Biochemist: The target is aryl-sulfate sulfotransferase from Undibacter mobilis, possibly just one domain: MNSAITKRSVLINGHKTSISLEDMFWHALKDIAAVQRVSATALLVQINQTRGATNLSSAVRQFVMAYYINLVSDLRKSLTPGARAA

The starting antibody Fv is: VH: QVQLLESGGKLVKPGGSLRLSCAASGFYFFVFYMIWIRQAPGKGLEWISYINNAGSNKIYADSLMGRFTISRDNAKNSLYLQMNSLRTEDTAVYYCARPGHGLTDNGSRYETLGHWGQGTLVTVSS VL: DIVMTQSPLSLPVTPGEPASISCRSSQSLLDSYGYNALEWYLQKPGQSPQLLIYLASYRLSGVPDRFSGSGSGTDFTLKISRVEAEDAGVYYCMQNLQLPLTFGGGTKVEIK

The two are predicted to dock like this:
Amino acid sequence: MNSAITKRSVLINGHKTSISLEDMFWHALKDIAAVQRVSATALLVQINQTRGATNLSSAVRQFVMAYYINLVSDLRKSLTPGARAA
Amino acid sequence: QVQLLESGGKLVKPGGSLRLSCAASGFYFFVFYMIWIRQAPGKGLEWISYINNAGSNKIYADSLMGRFTISRDNAKNSLYLQMNSLRTEDTAVYYCARPGHGLTDNGSRYETLGHWGQGTLVTVSS
Amino acid sequence: DIVMTQSPLSLPVTPGEPASISCRSSQSLLDSYGYNALEWYLQKPGQSPQLLIYLASYRLSGVPDRFSGSGSGTDFTLKISRVEAEDAGVYYCMQNLQLPLTFGGGTKVEIK
């Protein structure tokens, strides 16, 4: 698995933008988009709209990390004995 | 721990307006799409609205006839439903919901509708 | 819109006996990956709905193994092998294939 940053050209709101991401984040972004039933481009547009002053690559890494932290938290609750009343 | 807490439900007269809130805590709110669902007294469940994680794509049940607006404020971890021109048939408990996670036998992931708030009661009556 | 039809509307059950609930969709719920996008919920009195089964047959962690889901395409069944007092409430199926999300009309399970 290559950890090097790969530069990619993507289309956001009709403008070509460069994004520099390690393959693990690019693949995670595509995986999250598939589970959320949107295109990777649509998910990038959503992340770009909420990033504020953060550069797009950093915003994508934060999104990916936050998503998987939530996933782990949800799965832990499912495994905790007696955590659910119904 | 994941919590969704709806508020703002009360008695209003027909033709009135009301804004519901859903406060999210215990998770990173900004990564999830959100949904409103309602349940009239003694009746079944009805999906009414969807908003994507950014707040840029909003979808409504046709039964709402353009009277409701979904919105979110990711900085405040909050989801909203603005209800206008209220009718008696809008009387219901209103729930907010976010996706939960499920796994298949081969480890594939699926997003469920697994996390619901407690609901807030809206009563529209003369 | 995908119409979801549940039967029966009311299901009185003696404790320890099996229960079976049917859900039919107006079109196939198979997604592009071959999974049936059908979920089962239980709403106990005074509570919000809680997920039991997703993808027609996958039990959420923590849900007792007396609950099982089956079916494919348009016909689905939730079974409770031995009903307990805590299983009372209203059961809903929901399709999660497309918006609008749509629910069955509900099945009220009462313990007799």

Structural biologist: Every structure and outcome here is computed, and none has been tested experimentally.

Biochemist: Numbering each chain sequentially, with H: for heavy, L: for light and no prefix for the target, what does L:D31N+L:Y35N do?

Structural biologist: It ranks better and becomes the parent sequence. Neither CDR-L1 position holds a steady target contact before or after, so the contacts don't explain the gain, and neither substitution can be credited alone.

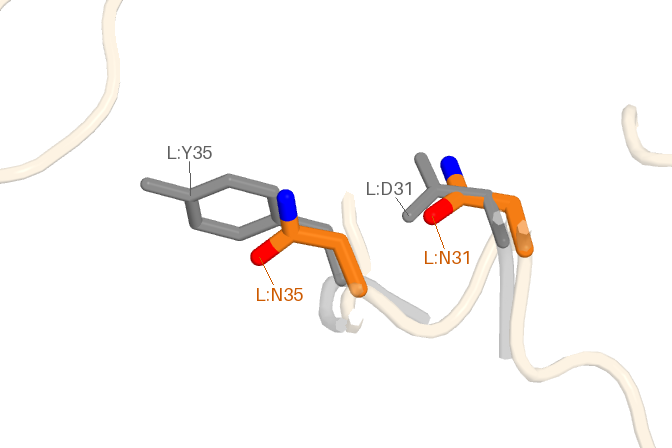
L:D31N+L:Y35N, with old side chains gray and new ones orange; target residues, blue elsewhere, are too distant to be drawn. Only one of the repeated predictions is pictured each time, with dashes for its possible hydrogen bonds; only those that persist from model to model count as bonds in the text.

Biochemist: What about H:A54T in CDR-H2?

Structural biologist: That ranks far worse. H:Ala54 rests against Gln46, whereas the threonine variant has no reliable placement on the target. A side chain that branches so near the backbone may fit poorly here.

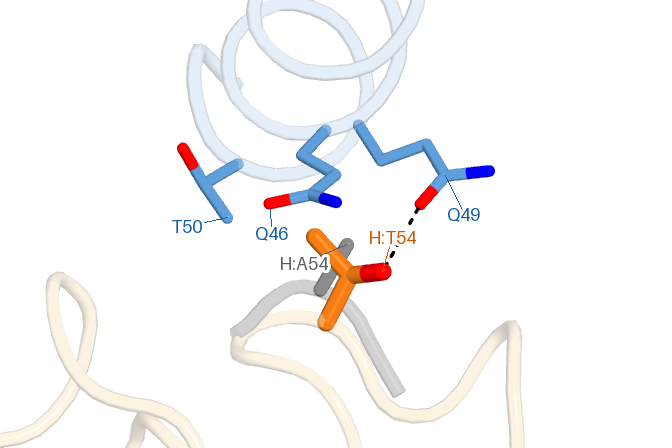
H:A54T beside target Gln46, Gln49 and Thr50.

Biochemist: And H:R109E in CDR-H3?

Structural biologist: The modelled interaction gets much weaker, and the binding geometry becomes uncertain. H:Arg109 forms a salt bridge with target Asp31, lies against Val35 and Leu71, and hydrogen-bonds to Tyr67. Glutamate probably suffers from bringing negative charge near Asp31 and a hydrophobic patch.

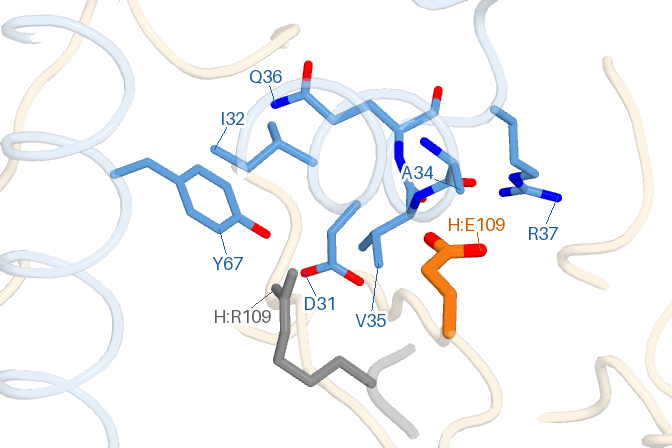
H:R109E overlaid on the parent's pose, near target Asp31, Val35 and Tyr67.

Biochemist: How does H:F32S fare in CDR-H1?

Structural biologist: It ranks better and is carried forward. The phenylalanine leans on Asn70, while serine makes no lasting contact. Elsewhere, H:His115 gains a hydrogen bond to Asp74 and the H:Val31 backbone loses one to Gln36. Removing the ring may let the loops settle more favorably.

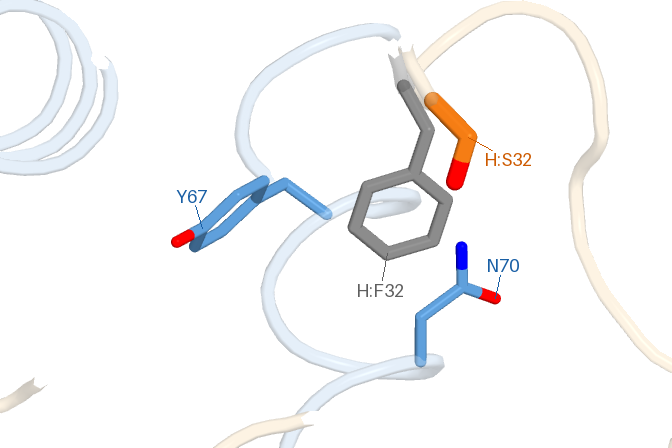
H:F32S with target Tyr67 and Asn70.

Biochemist: What happens with H:A54D+H:S56I?

Structural biologist: This variant ranks far worse. Aspartate still sits against Gln46, but isoleucine only grazes Gln49, to which H:Ser56 hydrogen-bonds. The H:Val31 bond to Gln36 returns, while H:Asn53 leaves Phe63 and L:Ser61 loses its bond to the Ser78 backbone. The missing hydroxyl or the new charge could be responsible.

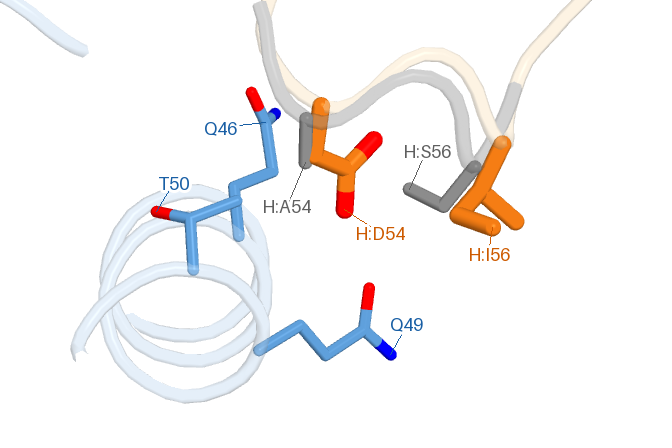
H:A54D+H:S56I facing target Gln46, Gln49 and Thr50.

Biochemist: And H:Y33H?

Structural biologist: The ranking is essentially unchanged, so the parent sequence stays. H:Tyr33 only brushes Gln36 and histidine has no steady contact, suggesting that little is at stake.

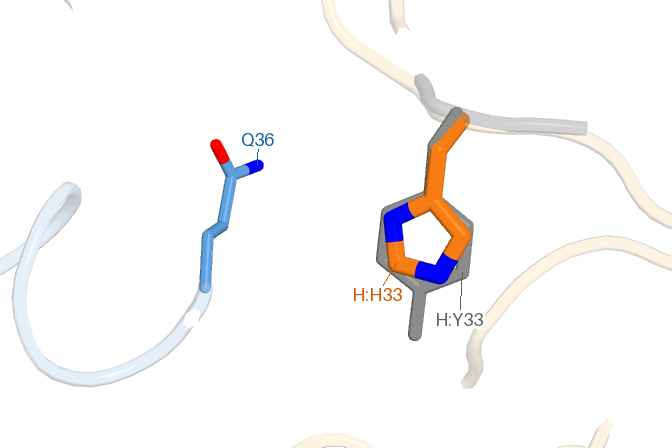
H:Y33H near target Gln36.

Biochemist: What does H:Y28F+H:R98H do?

Structural biologist: It ranks much worse, with no dependable pose. In the parent sequence, H:Tyr28 covers Ala66, Ile69 and Asn70, with a backbone hydrogen bond to Asn70, and H:Arg98 forms a salt bridge with Asp74. Phenylalanine keeps the ring, whereas histidine is shorter than arginine and mostly neutral. I suspect the salt bridge, but this variant can't separate the two.

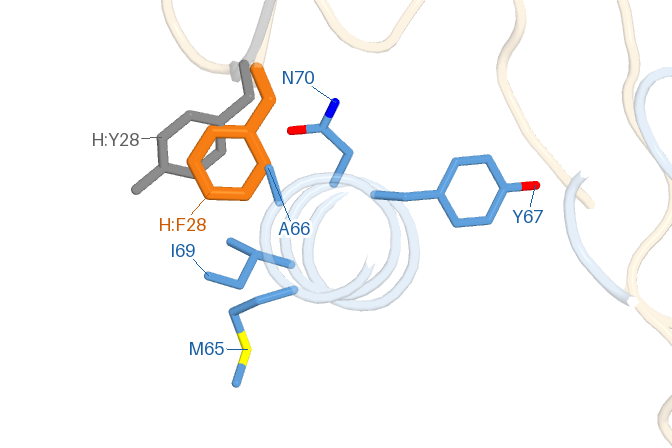
H:Y28F overlaid on the parent's pose, by target Ala66, Ile69 and Asn70.

Biochemist: What about H:R109V?

Structural biologist: The modelled interaction gets stronger, making this the parent sequence. Valine gives up arginine's links to Asp31 and Tyr67 but still nestles against Val35 and Leu71. L:Gln50 now meets Thr80, while H:Asn52 eases off Gln46 and L:Ser61 leaves Ser78. So the salt bridge is dispensable. Taken with the glutamate result, this suggests a site that welcomes hydrophobic packing and resists negative charge.

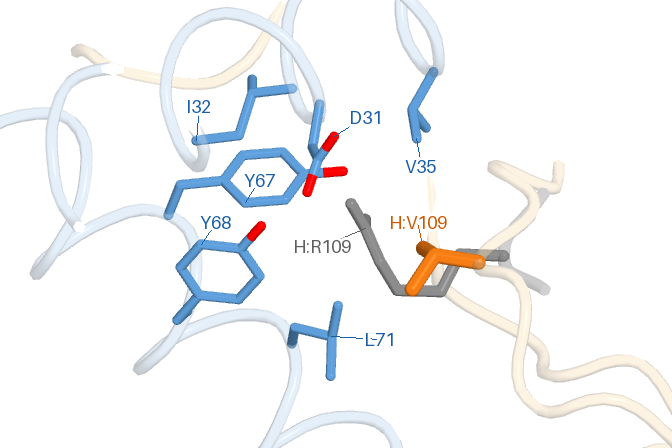
H:R109V among target Asp31, Val35, Tyr67 and Leu71.

Biochemist: How about L:N96Y+L:Q98D in CDR-L3?

Structural biologist: The pair ranks worse. L:Asn96 hydrogen-bonds to Arg37 through both backbone and side chain, and tyrosine keeps only the backbone bond. Aspartate, like L:Gln98, hardly reaches Arg37, so no salt bridge compensates. L:Ser61 also regains Ser78 as L:Gln50 loses Thr80. The missing amide is a plausible cause, though it isn't isolated.

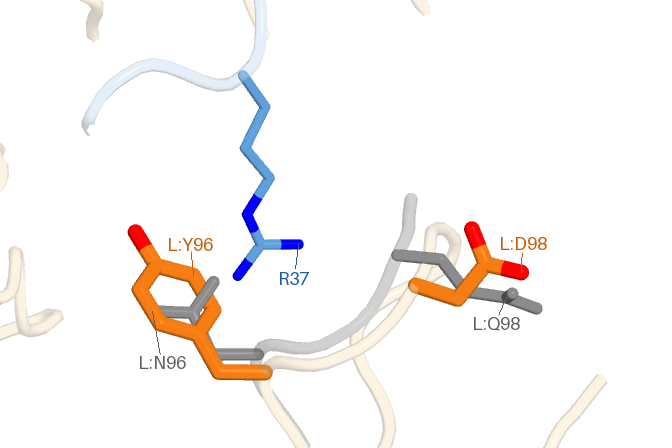
L:N96Y+L:Q98D beside target Arg37.

Biochemist: And H:Y28S?

Structural biologist: The modelled interaction weakens. Serine preserves the backbone hydrogen bond to Asn70 but loses tyrosine's packing on Ala66 and Ile69, and the light chain again trades Thr80 for Ser78. The ring seems useful for covering that nonpolar surface.

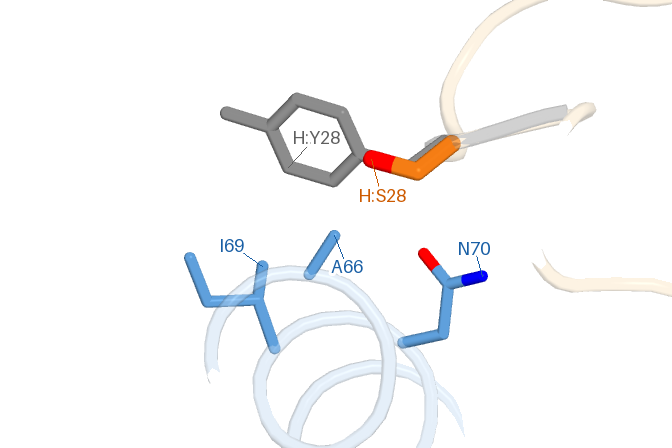
H:Y28S with target Ala66, Ile69 and Asn70.

Biochemist: What comes of H:N52G+H:G100E?

Structural biologist: A far worse ranking, and no trustworthy pose. H:Asn52 only skims Gln46, as H:Gly100 does Asp74. Glutamate could repel Asp74 or crowd CDR-H3, and the new glycine could loosen CDR-H2. Either might account for it.

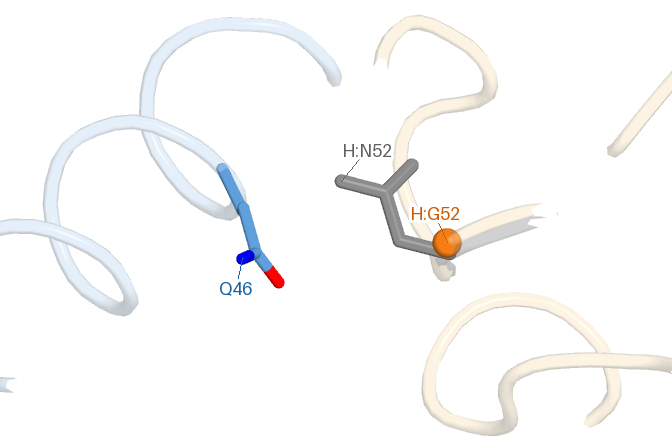
H:N52G overlaid on the parent's pose, near target Gln46.

Biochemist: What does H:F30T do?

Structural biologist: It ranks far worse. H:Phe30 lies against Phe63 and Ala66, and with threonine the complex can't be placed with confidence. A small, partly polar side chain probably can't replace the ring as a hydrophobic anchor.

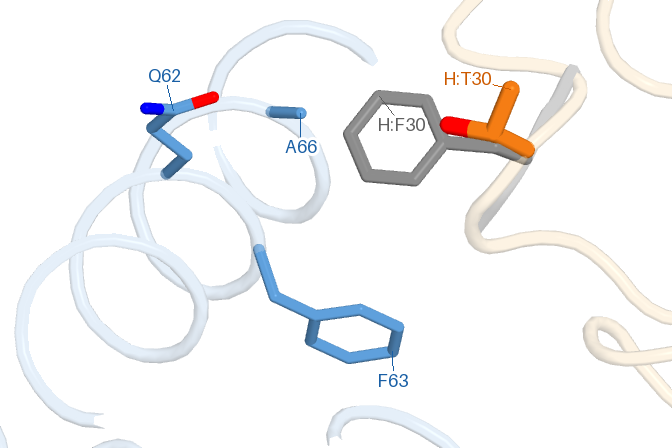
H:F30T overlaid on the parent's pose, by target Gln62, Phe63 and Ala66.

Biochemist: And H:N52S?

Structural biologist: That one ranks worse. Asparagine and serine both make only glancing contact with Gln46, so the local contacts don't explain it. Farther away, L:Gln50 loses Thr80 and L:Ser61 picks up Ser78. Asparagine may help shape its own loop.

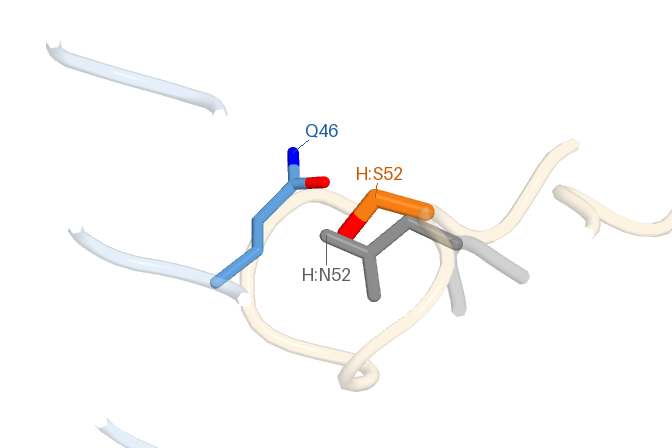
H:N52S near target Gln46.

Biochemist: How does H:H115G turn out?

Structural biologist: The modelled interaction gets far weaker. H:His115 hydrogen-bonds to Asp74 and presses against it, while glycine holds no steady contact. The pose shifts, breaking the bonds from H:Asn53 to Gln46 and H:His101 to Tyr67, along with the L:Gln50 contact on Thr80. The histidine appears to help orient the whole Fv.

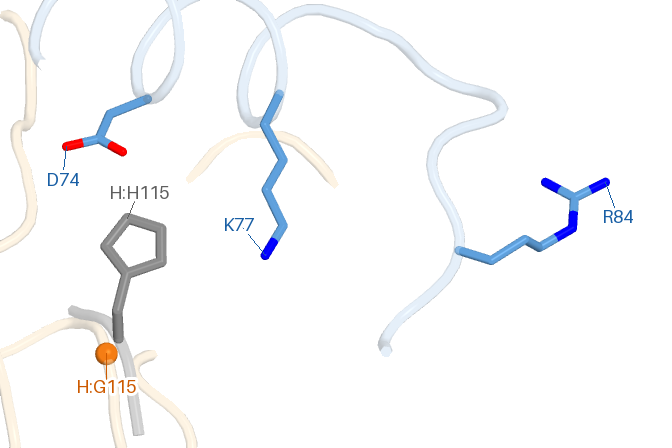
H:H115G with target Asp74, Lys77 and Arg84.

Biochemist: What about H:A54Q?

Structural biologist: It ranks worse. Glutamine keeps alanine's contact with Gln46 and adds packing and a hydrogen bond to Thr50, but H:Asn53 stops packing on Gln46 and L:Gln50 leaves Thr80. Every variant that enlarges position 54 falls behind, which suggests that extra bulk disturbs its neighbors.

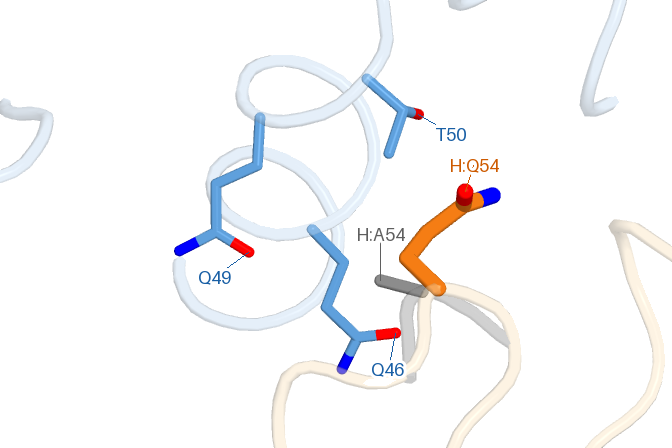
H:A54Q beside target Gln46, Gln49 and Thr50.

Biochemist: And H:N53H+L:S61D?

Structural biologist: Together they rank far worse. Histidine still lies against Gln46 and Phe63 but lacks asparagine's hydrogen bond to Gln46. In CDR-L2, aspartate touches and hydrogen-bonds to Ser78, where serine only brushes Lys77. Meanwhile H:His101 loses its bond to Tyr67, L:Asn96 its side-chain bond to Arg37, and L:Gln50 its contact with Thr80. Those losses seem to outweigh the gain, though neither substitution can be singled out.

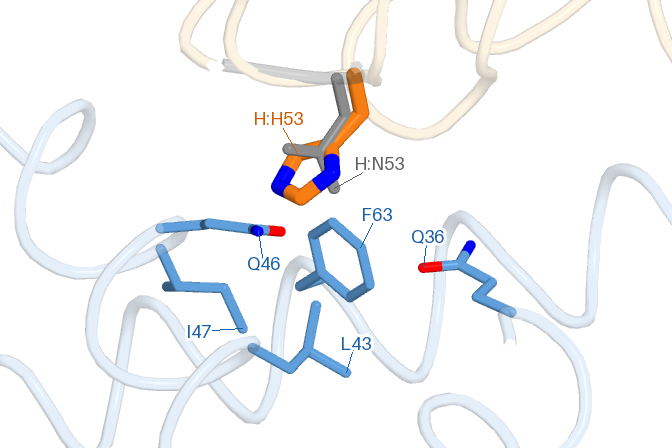
H:N53H among target Gln36, Leu43, Gln46 and Phe63.

Biochemist: Which design is best overall?

Structural biologist: The one carrying L:D31N+L:Y35N+H:F32S+H:R109V. It ranks far better than the start, and its interface is predicted with confidence: VH: QVQLLESGGKLVKPGGSLRLSCAASGFYFFVSYMIWIRQAPGKGLEWISYINNAGSNKIYADSLMGRFTISRDNAKNSLYLQMNSLRTEDTAVYYCARPGHGLTDNGSVYETLGHWGQGTLVTVSS VL: DIVMTQSPLSLPVTPGEPASISCRSSQSLLNSYGNNALEWYLQKPGQSPQLLIYLASYRLSGVPDRFSGSGSGTDFTLKISRVEAEDAGVYYCMQNLQLPLTFGGGTKVEIK

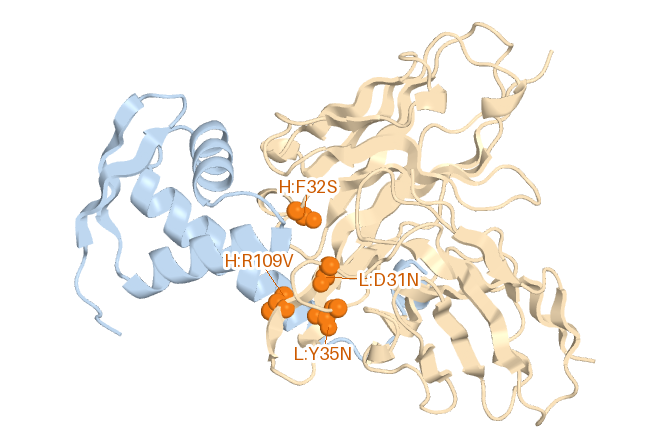
The final complex, with the target pale blue, the binder pale orange and the substituted side chains as orange spheres.

Biochemist: So what does this target want from a binder?

Structural biologist: The predictions favor hydrophobic packing surrounded by well-placed polar groups. Aromatic rings at H:28 and H:30 cover Phe63, Ala66 and Ile69, with H:Val31 alongside, and a compact nonpolar side chain at H:109 suits Val35 and Leu71. Asp74 is served by H:Arg98, H:His101 and H:His115, and Tyr67 hydrogen-bonds with H:His101 and H:Glu111.

Around the edge, they favor keeping H:Asn52, H:Asn53 and a small H:Ala54 near Gln46, the H:Ser56 hydroxyl for Gln49, and the L:Asn96 amide for Arg37, although H:53, H:56 and L:96 only change in pairs. Serine does better than phenylalanine at H:32.

They disfavor shrinking the aromatic anchors, removing H:His115, enlarging H:54, and placing an acid near target Asp31 or, less certainly, Asp74. A new hydrogen bond is also no guarantee of stronger predicted binding when existing contacts are lost with it.